# Mutating a nanobody against tubulin-specific chaperone A

The target was tubulin-specific chaperone A from Acytosteliales.

Target sequence: MVLVSKSSTLASDLNRNLKVKIDSLKRLEKDYKYYQKELEEQKNTVQQFKNDSTKDEYDVKKQVEILDENKTMIIDTVKRLTDSVNILTDFLDDNQDKTESLEQYNEALELVERLYSEYLDGN

Starting nanobody, numbered sequentially along the chain: QVQLQESGGGLVQAGGSLRLSCAASGSILFPILMGWYRQAPGKQRELVAAIARGGEEAYANSVKGRFTISRDNAANTVYLQMNSLKPEDTAVYYCNVLSFRKRPKVTEYWGQGTQVTVSS

All structures and effects on binding described here were computed, not measured.

## 1. F30W and L98F

With F30W and L98F, predicted affinity fell below that of the starting nanobody, which remained the reference. Binder Phe30 in CDR1 had rested against target Leu120, while Leu98 in CDR3 grazed target Thr82. The larger rings may have fitted poorly, but the variant could not be placed reliably on the target.

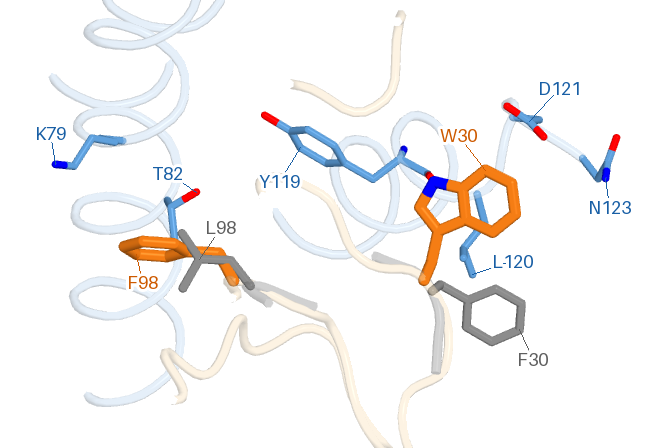
F30W and L98F near target Thr82 and Leu120, with old side chains gray, new ones orange and target residues blue. In every panel, a dashed line is a polar contact in that particular model; the description keeps to bonds found in a majority of the models.

## 2. A50E, R103T, P104I and V106T

Together, A50E, R103T, P104I and V106T were predicted to be very harmful and were discarded. Binder Pro104 and Val106 had combined backbone hydrogen bonds to target Thr89 and Asn86 with side-chain packing. Replacing both may have disrupted this CDR3 attachment, although no dependable structure emerged.

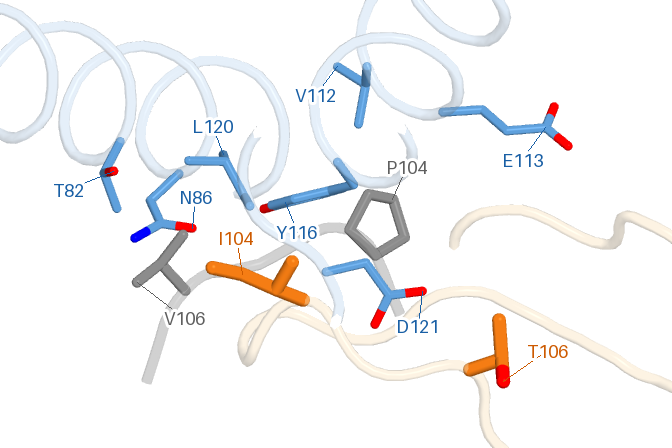
P104I and V106T beside target Thr82, Asn86, Val112 and Tyr116.

## 3. L29R, A52L, R53G and E57D

Predicted affinity rose with L29R, A52L, R53G and E57D, and this variant became the reference. In CDR2, Leu52 reached target Ile75 and Val78, a hydrophobic patch that alanine had scarcely met, and Asp57 formed a salt bridge with target Lys71. Binder Gly53 lost arginine's hydrogen bond to the target Tyr119 backbone, while Arg29 found no steady partner.

The nanobody also shifted, pairing its Glu56 and Arg103 with target Lys43 and Glu113 but losing some packing. No single mutation could be credited.

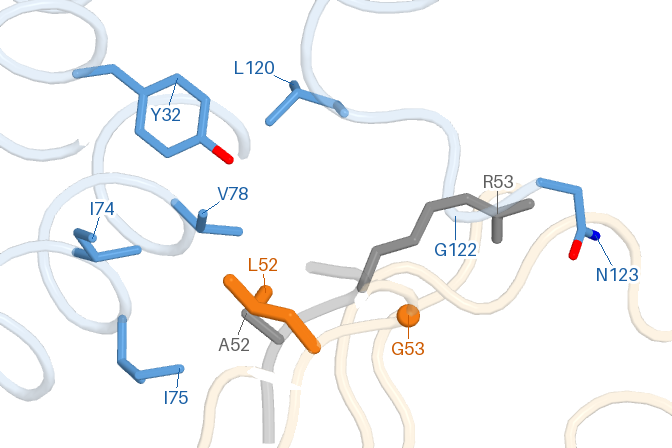
A52L and R53G with target Ile75, Val78 and Gly122.

## 4. F30Y, E56R and L98R

The modelled interaction got much weaker with F30Y, E56R and L98R, so the reference stood. Binder Glu56 had paired with target Lys43, which arginine might repel, and Arg98 may have brought another positive charge near target Lys79. The new geometry was too uncertain to confirm either idea.

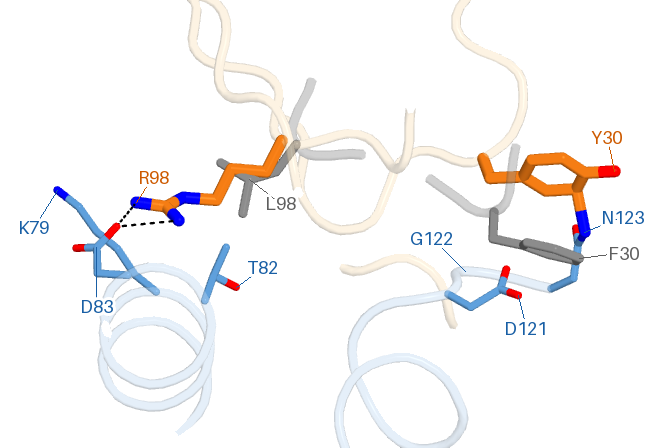
F30Y and L98R near target Lys79, Thr82 and Asp121.

## 5. L33I and K105R

L33I and K105R were predicted to be helpful and were carried forward. Binder Ile33 kept contact with target Lys79 and exchanged Ile75 for Val78. Binder Arg105 formed salt bridges with target Asp90 and Asp93, whereas lysine had paired only with Asp90. Either change might have outweighed the loss of the bridge from binder Glu56 to target Lys43.

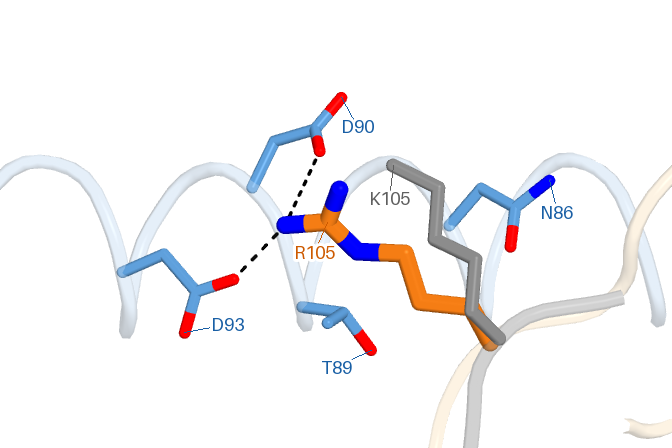
K105R beside target Asn86, Thr89, Asp90 and Asp93.

## 6. G53N, G54Y and E56Y

G53N, G54Y and E56Y gave far lower predicted affinity and were dropped. Neither binder glycine had touched the target steadily, and Glu56 had lain against target Leu39. CDR2 may have lacked room for the tyrosines or needed Gly54's flexibility, but there was no trustworthy complex to inspect.

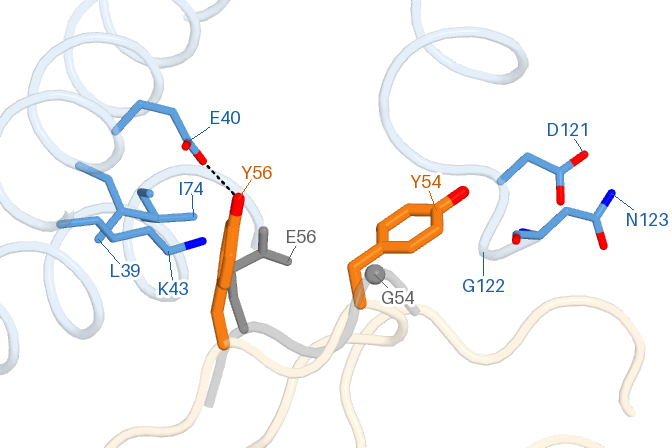
E56Y and G54Y with target Leu39, Lys43 and Gly122.

## 7. E56I, F100L and V106F

With E56I, F100L and V106F, the modelled interaction got stronger, giving a new reference. Binder Ile56 nestled among target Leu39, Lys71, Ile74 and Ile75, a largely nonpolar surface. Binder Phe106 kept the contact with target Thr82 and the backbone hydrogen bond to Asn86, while extending to Val85 and Tyr116. Binder Leu100 retained target Tyr116 but lost Tyr119. Broader hydrophobic burial plausibly explained the combined gain.

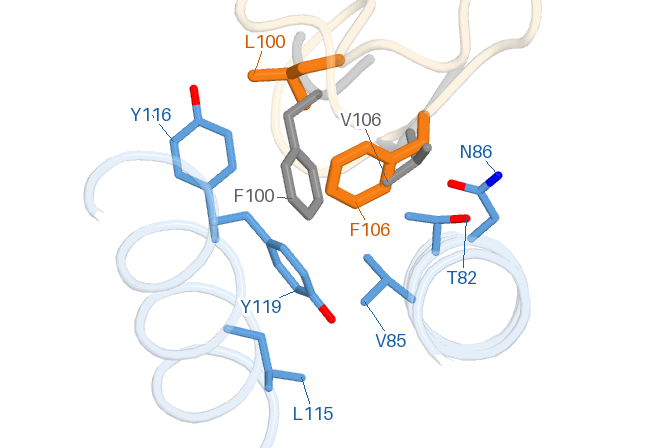
V106F and F100L among target Thr82, Val85, Tyr116 and Tyr119.

## 8. I33K, I56T and F106N

Predicted affinity fell steeply after I33K, I56T and F106N, and none was kept. Each CDR had a hydrophobic contact residue replaced by a polar or charged one. Such groups are costly to bury without partners, a likely explanation, though the variant's placement was unresolved.

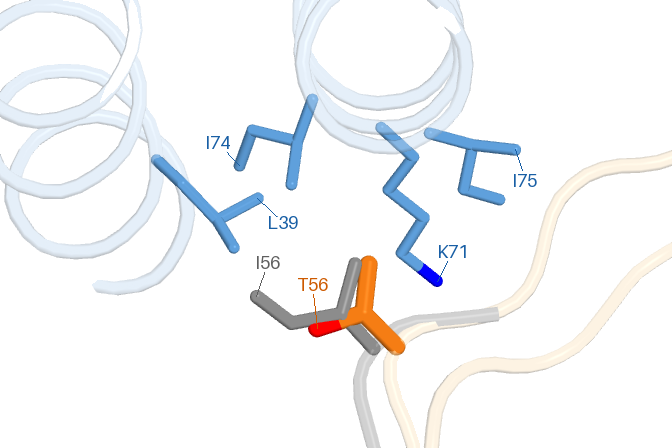
I56T beside target Leu39, Lys71, Ile74 and Ile75.

## 9. G55N and L98E

The pair G55N and L98E was predicted to be strongly harmful, leaving the reference unchanged. Binder Glu98 kept leucine's contact with target Thr82 and added a hydrogen bond, but sat close to the negatively charged target Asp83. Repulsion may have outweighed that bond. Binder position 55 made no lasting contact either way, although losing glycine could have strained the loop.

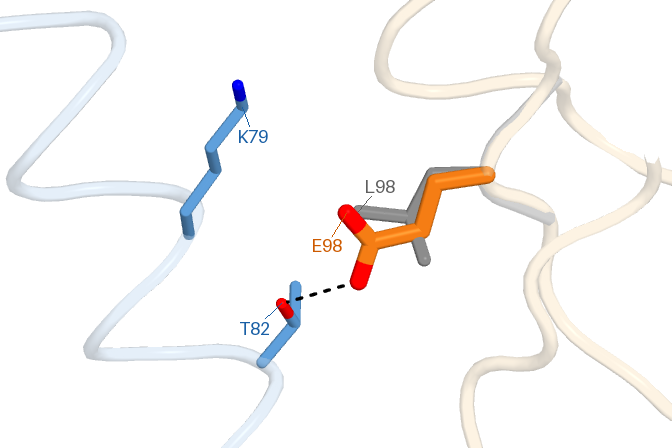
L98E next to target Lys79 and Thr82.

## 10. R105K

Alone, the reversal R105K left predicted affinity about the same, and the reference kept arginine. Both residues formed a salt bridge with target Asp90, and lysine also leaned on target Asn86. Either positive side chain apparently sufficed here.

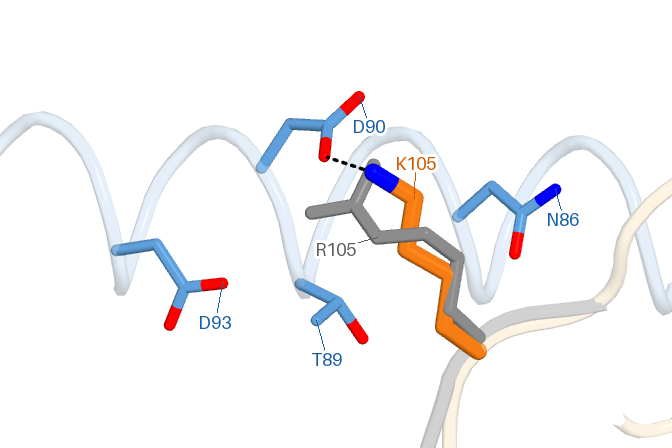
R105K near target Asn86, Asp90 and Asp93.

## 11. P104G

Predicted affinity was higher with P104G, which entered the reference. Binder Gly104 gave up proline's contact with target Val112 but restored the starting design's backbone hydrogen bond to Thr89. Binder Ile33 and Leu98 also gained contacts with target Ile75 and Lys79, respectively. Glycine's flexibility may have let CDR3 settle more closely.

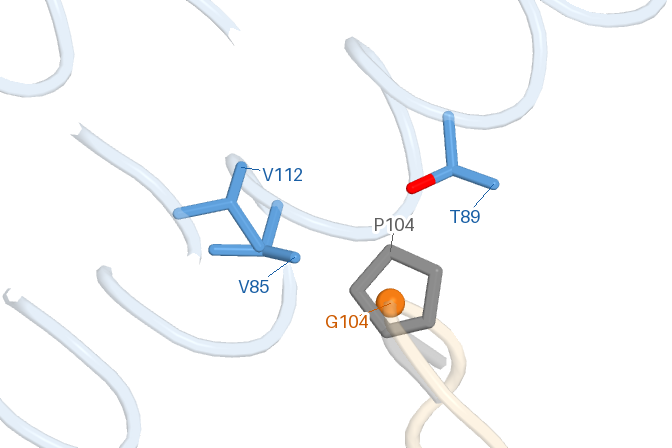
P104G with target Val85, Thr89 and Val112.

## 12. I56E, D57N and L100T

As a set, I56E, D57N and L100T were predicted to be harmless but no real improvement, so they were not adopted. Binder Glu56 traded hydrophobic packing for a salt bridge with target Lys43. Binder Asn57 held target Lys71 through a backbone hydrogen bond instead of a salt bridge, and Thr100 only brushed target Tyr116. New hydrogen bonds from binder Tyr37 and Asn96 to target Lys79 may have helped offset the losses.

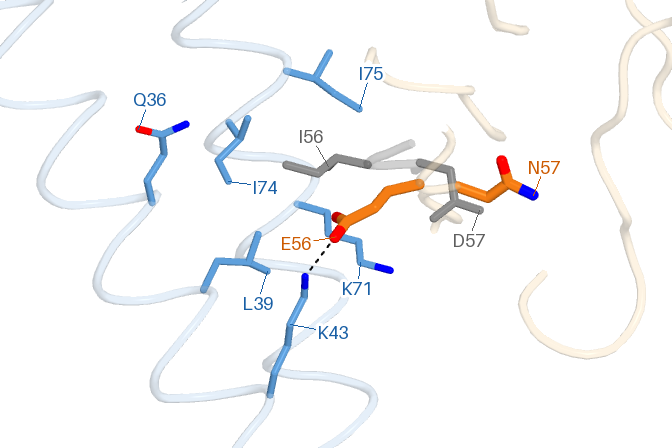
I56E and D57N near target Leu39, Lys43 and Lys71.

## 13. I32L, A50Y and L98M

I32L, A50Y and L98M weakened the modelled interaction and were set aside. Binder residue 32 switched from target Leu120 to Val78, and Met98 lost most of leucine's contact with target Lys79 and Thr82. These changes perhaps cost more than binder Tyr50 gained by reaching target Lys79 and hydrogen bonding to Asp76.

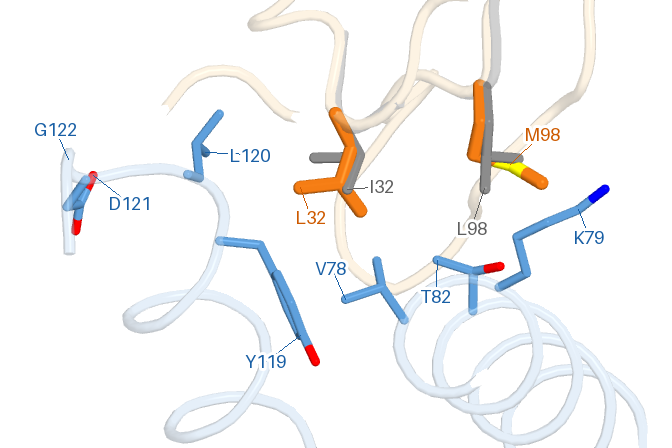
I32L and L98M beside target Val78, Lys79, Thr82 and Leu120.

## 14. F30T, I32V and G53R

F30T, I32V and G53R raised predicted affinity and were all retained. Binder Arg53 hydrogen bonded to the target Leu120 backbone and lay against Gly122, which glycine had only skimmed. Binder Arg29 gained a salt bridge with target Asp121. The smaller Thr30 and Val32 made little contact themselves, but may have made room for the target's C-terminal tail.

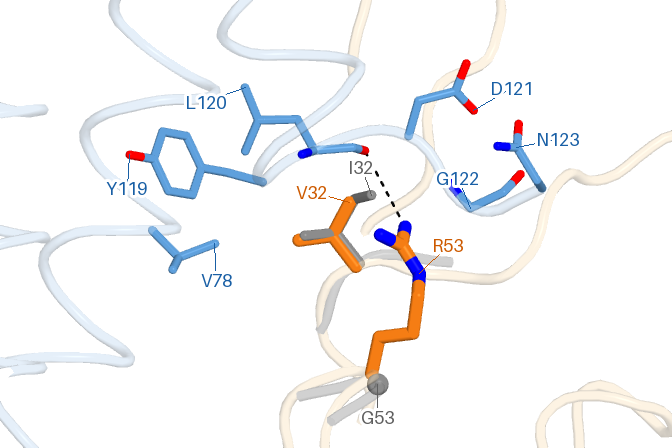
G53R and I32V with target Val78, Leu120, Asp121 and Gly122.

## 15. F106L

The single mutation F106L lowered predicted affinity, so phenylalanine stayed. Leucine preserved most contacts but no longer reached target Val85, and binder Gly104 and Arg105 lost their hold on target Thr89. The ring probably filled this site better and supported the neighbouring loop residues.

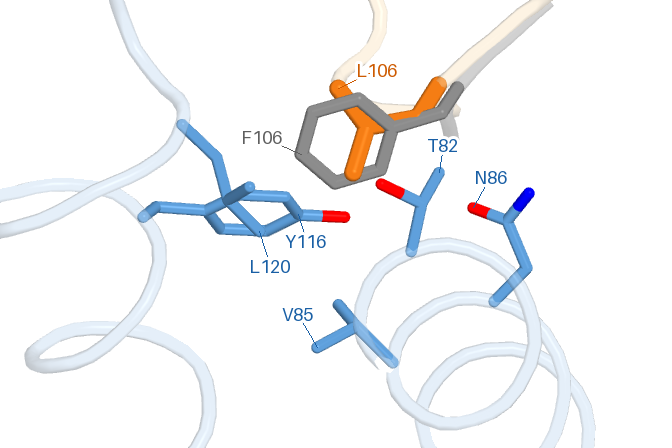
F106L among target Thr82, Val85, Tyr116 and Leu120.

## 16. L52F, I56M and L98V

Predicted affinity was far lower with L52F, I56M and L98V, and the reference held. Binder Phe52 added target Ile74 and Val98 kept leucine's partners, but Met56 lost target Leu39 and Ile75. Binder Arg29's salt bridge to target Asp121 and Gly104's hydrogen bond to target Tyr116 also disappeared, while other hydrogen bonds formed. These mixed changes did not readily explain so large a fall.

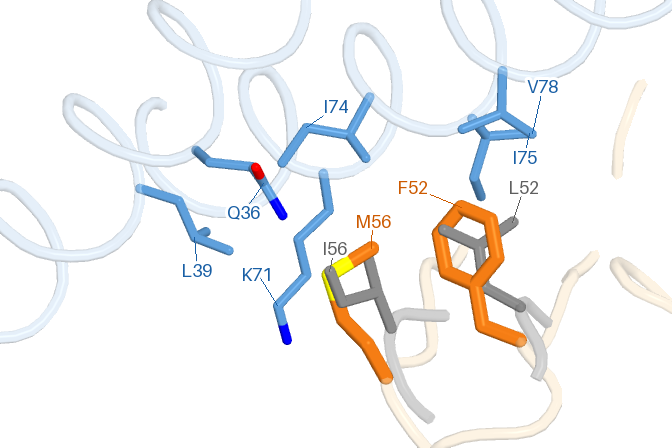
I56M and L52F near target Leu39, Ile74, Ile75 and Val78.

## 17. V32A, I33L, L52F and R103L

Combining V32A, I33L, L52F and R103L was predicted to be harmful, and the variant was not kept. Binder Leu103 still touched target Tyr116 but could not replace arginine's salt bridges to Glu113 and Asp121, a plausible cost. Binder Phe52 also left target Ile75 for Tyr32 and Ile74, and binder Leu33 swapped target Val78 for Ile75, so the cause was not isolated.

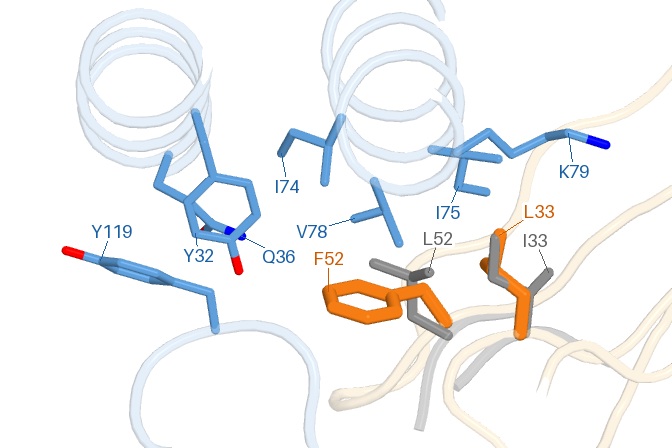
L52F and I33L beside target Tyr32, Ile74, Ile75 and Val78.

## What this target wants from a binder

Variant 14 was the best overall, with far higher predicted affinity than the start. It carried L29R, F30T, I32V, L33I, A52L, E56I, E57D, F100L, P104G, K105R and V106F.

Its sequence: QVQLQESGGGLVQAGGSLRLSCAASGSIRTPVIMGWYRQAPGKQRELVAAILRGGIDAYANSVKGRFTISRDNAANTVYLQMNSLKPEDTAVYYCNVLSLRKRGRFTEYWGQGTQVTVSS

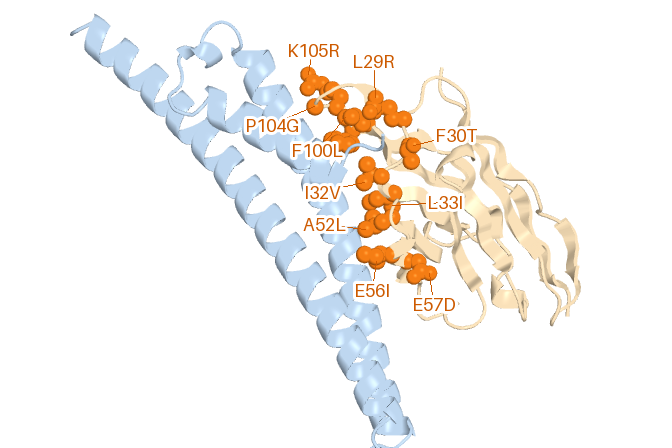
The final complex, with the target pale blue, the binder pale orange and side chains that differ from the start as orange spheres.

The predictions favored a hydrophobic core across the target's helices. Aliphatic binder residues Ile33, Leu52, Ile56 and Leu98 covered target Leu39 and the face from Lys71 to Thr82, while binder Leu100 met target Tyr116. The clearest evidence came from single mutations in CDR3, which favored glycine over proline at 104 and phenylalanine over leucine at 106, and accepted either arginine or lysine at 105.

Around that core, the favored design matched charges: binder Asp57 and Lys64 faced target Lys71 and Asp68, and arginines at 29, 103 and 105 met the target's acidic Asp90, Asp93, Glu113 and Asp121. Binder Arg53 held the backbone near the target's tail.

The predictions argued against replacing binder Leu98, enlarging Ala50 or Leu52, or putting polar residues at 106, although these warnings all came from combined mutations. Trading packing for polarity was tolerated at 56 in a variant where glutamate found an oppositely charged partner, whereas placing an acid beside target Asp83 appeared best avoided.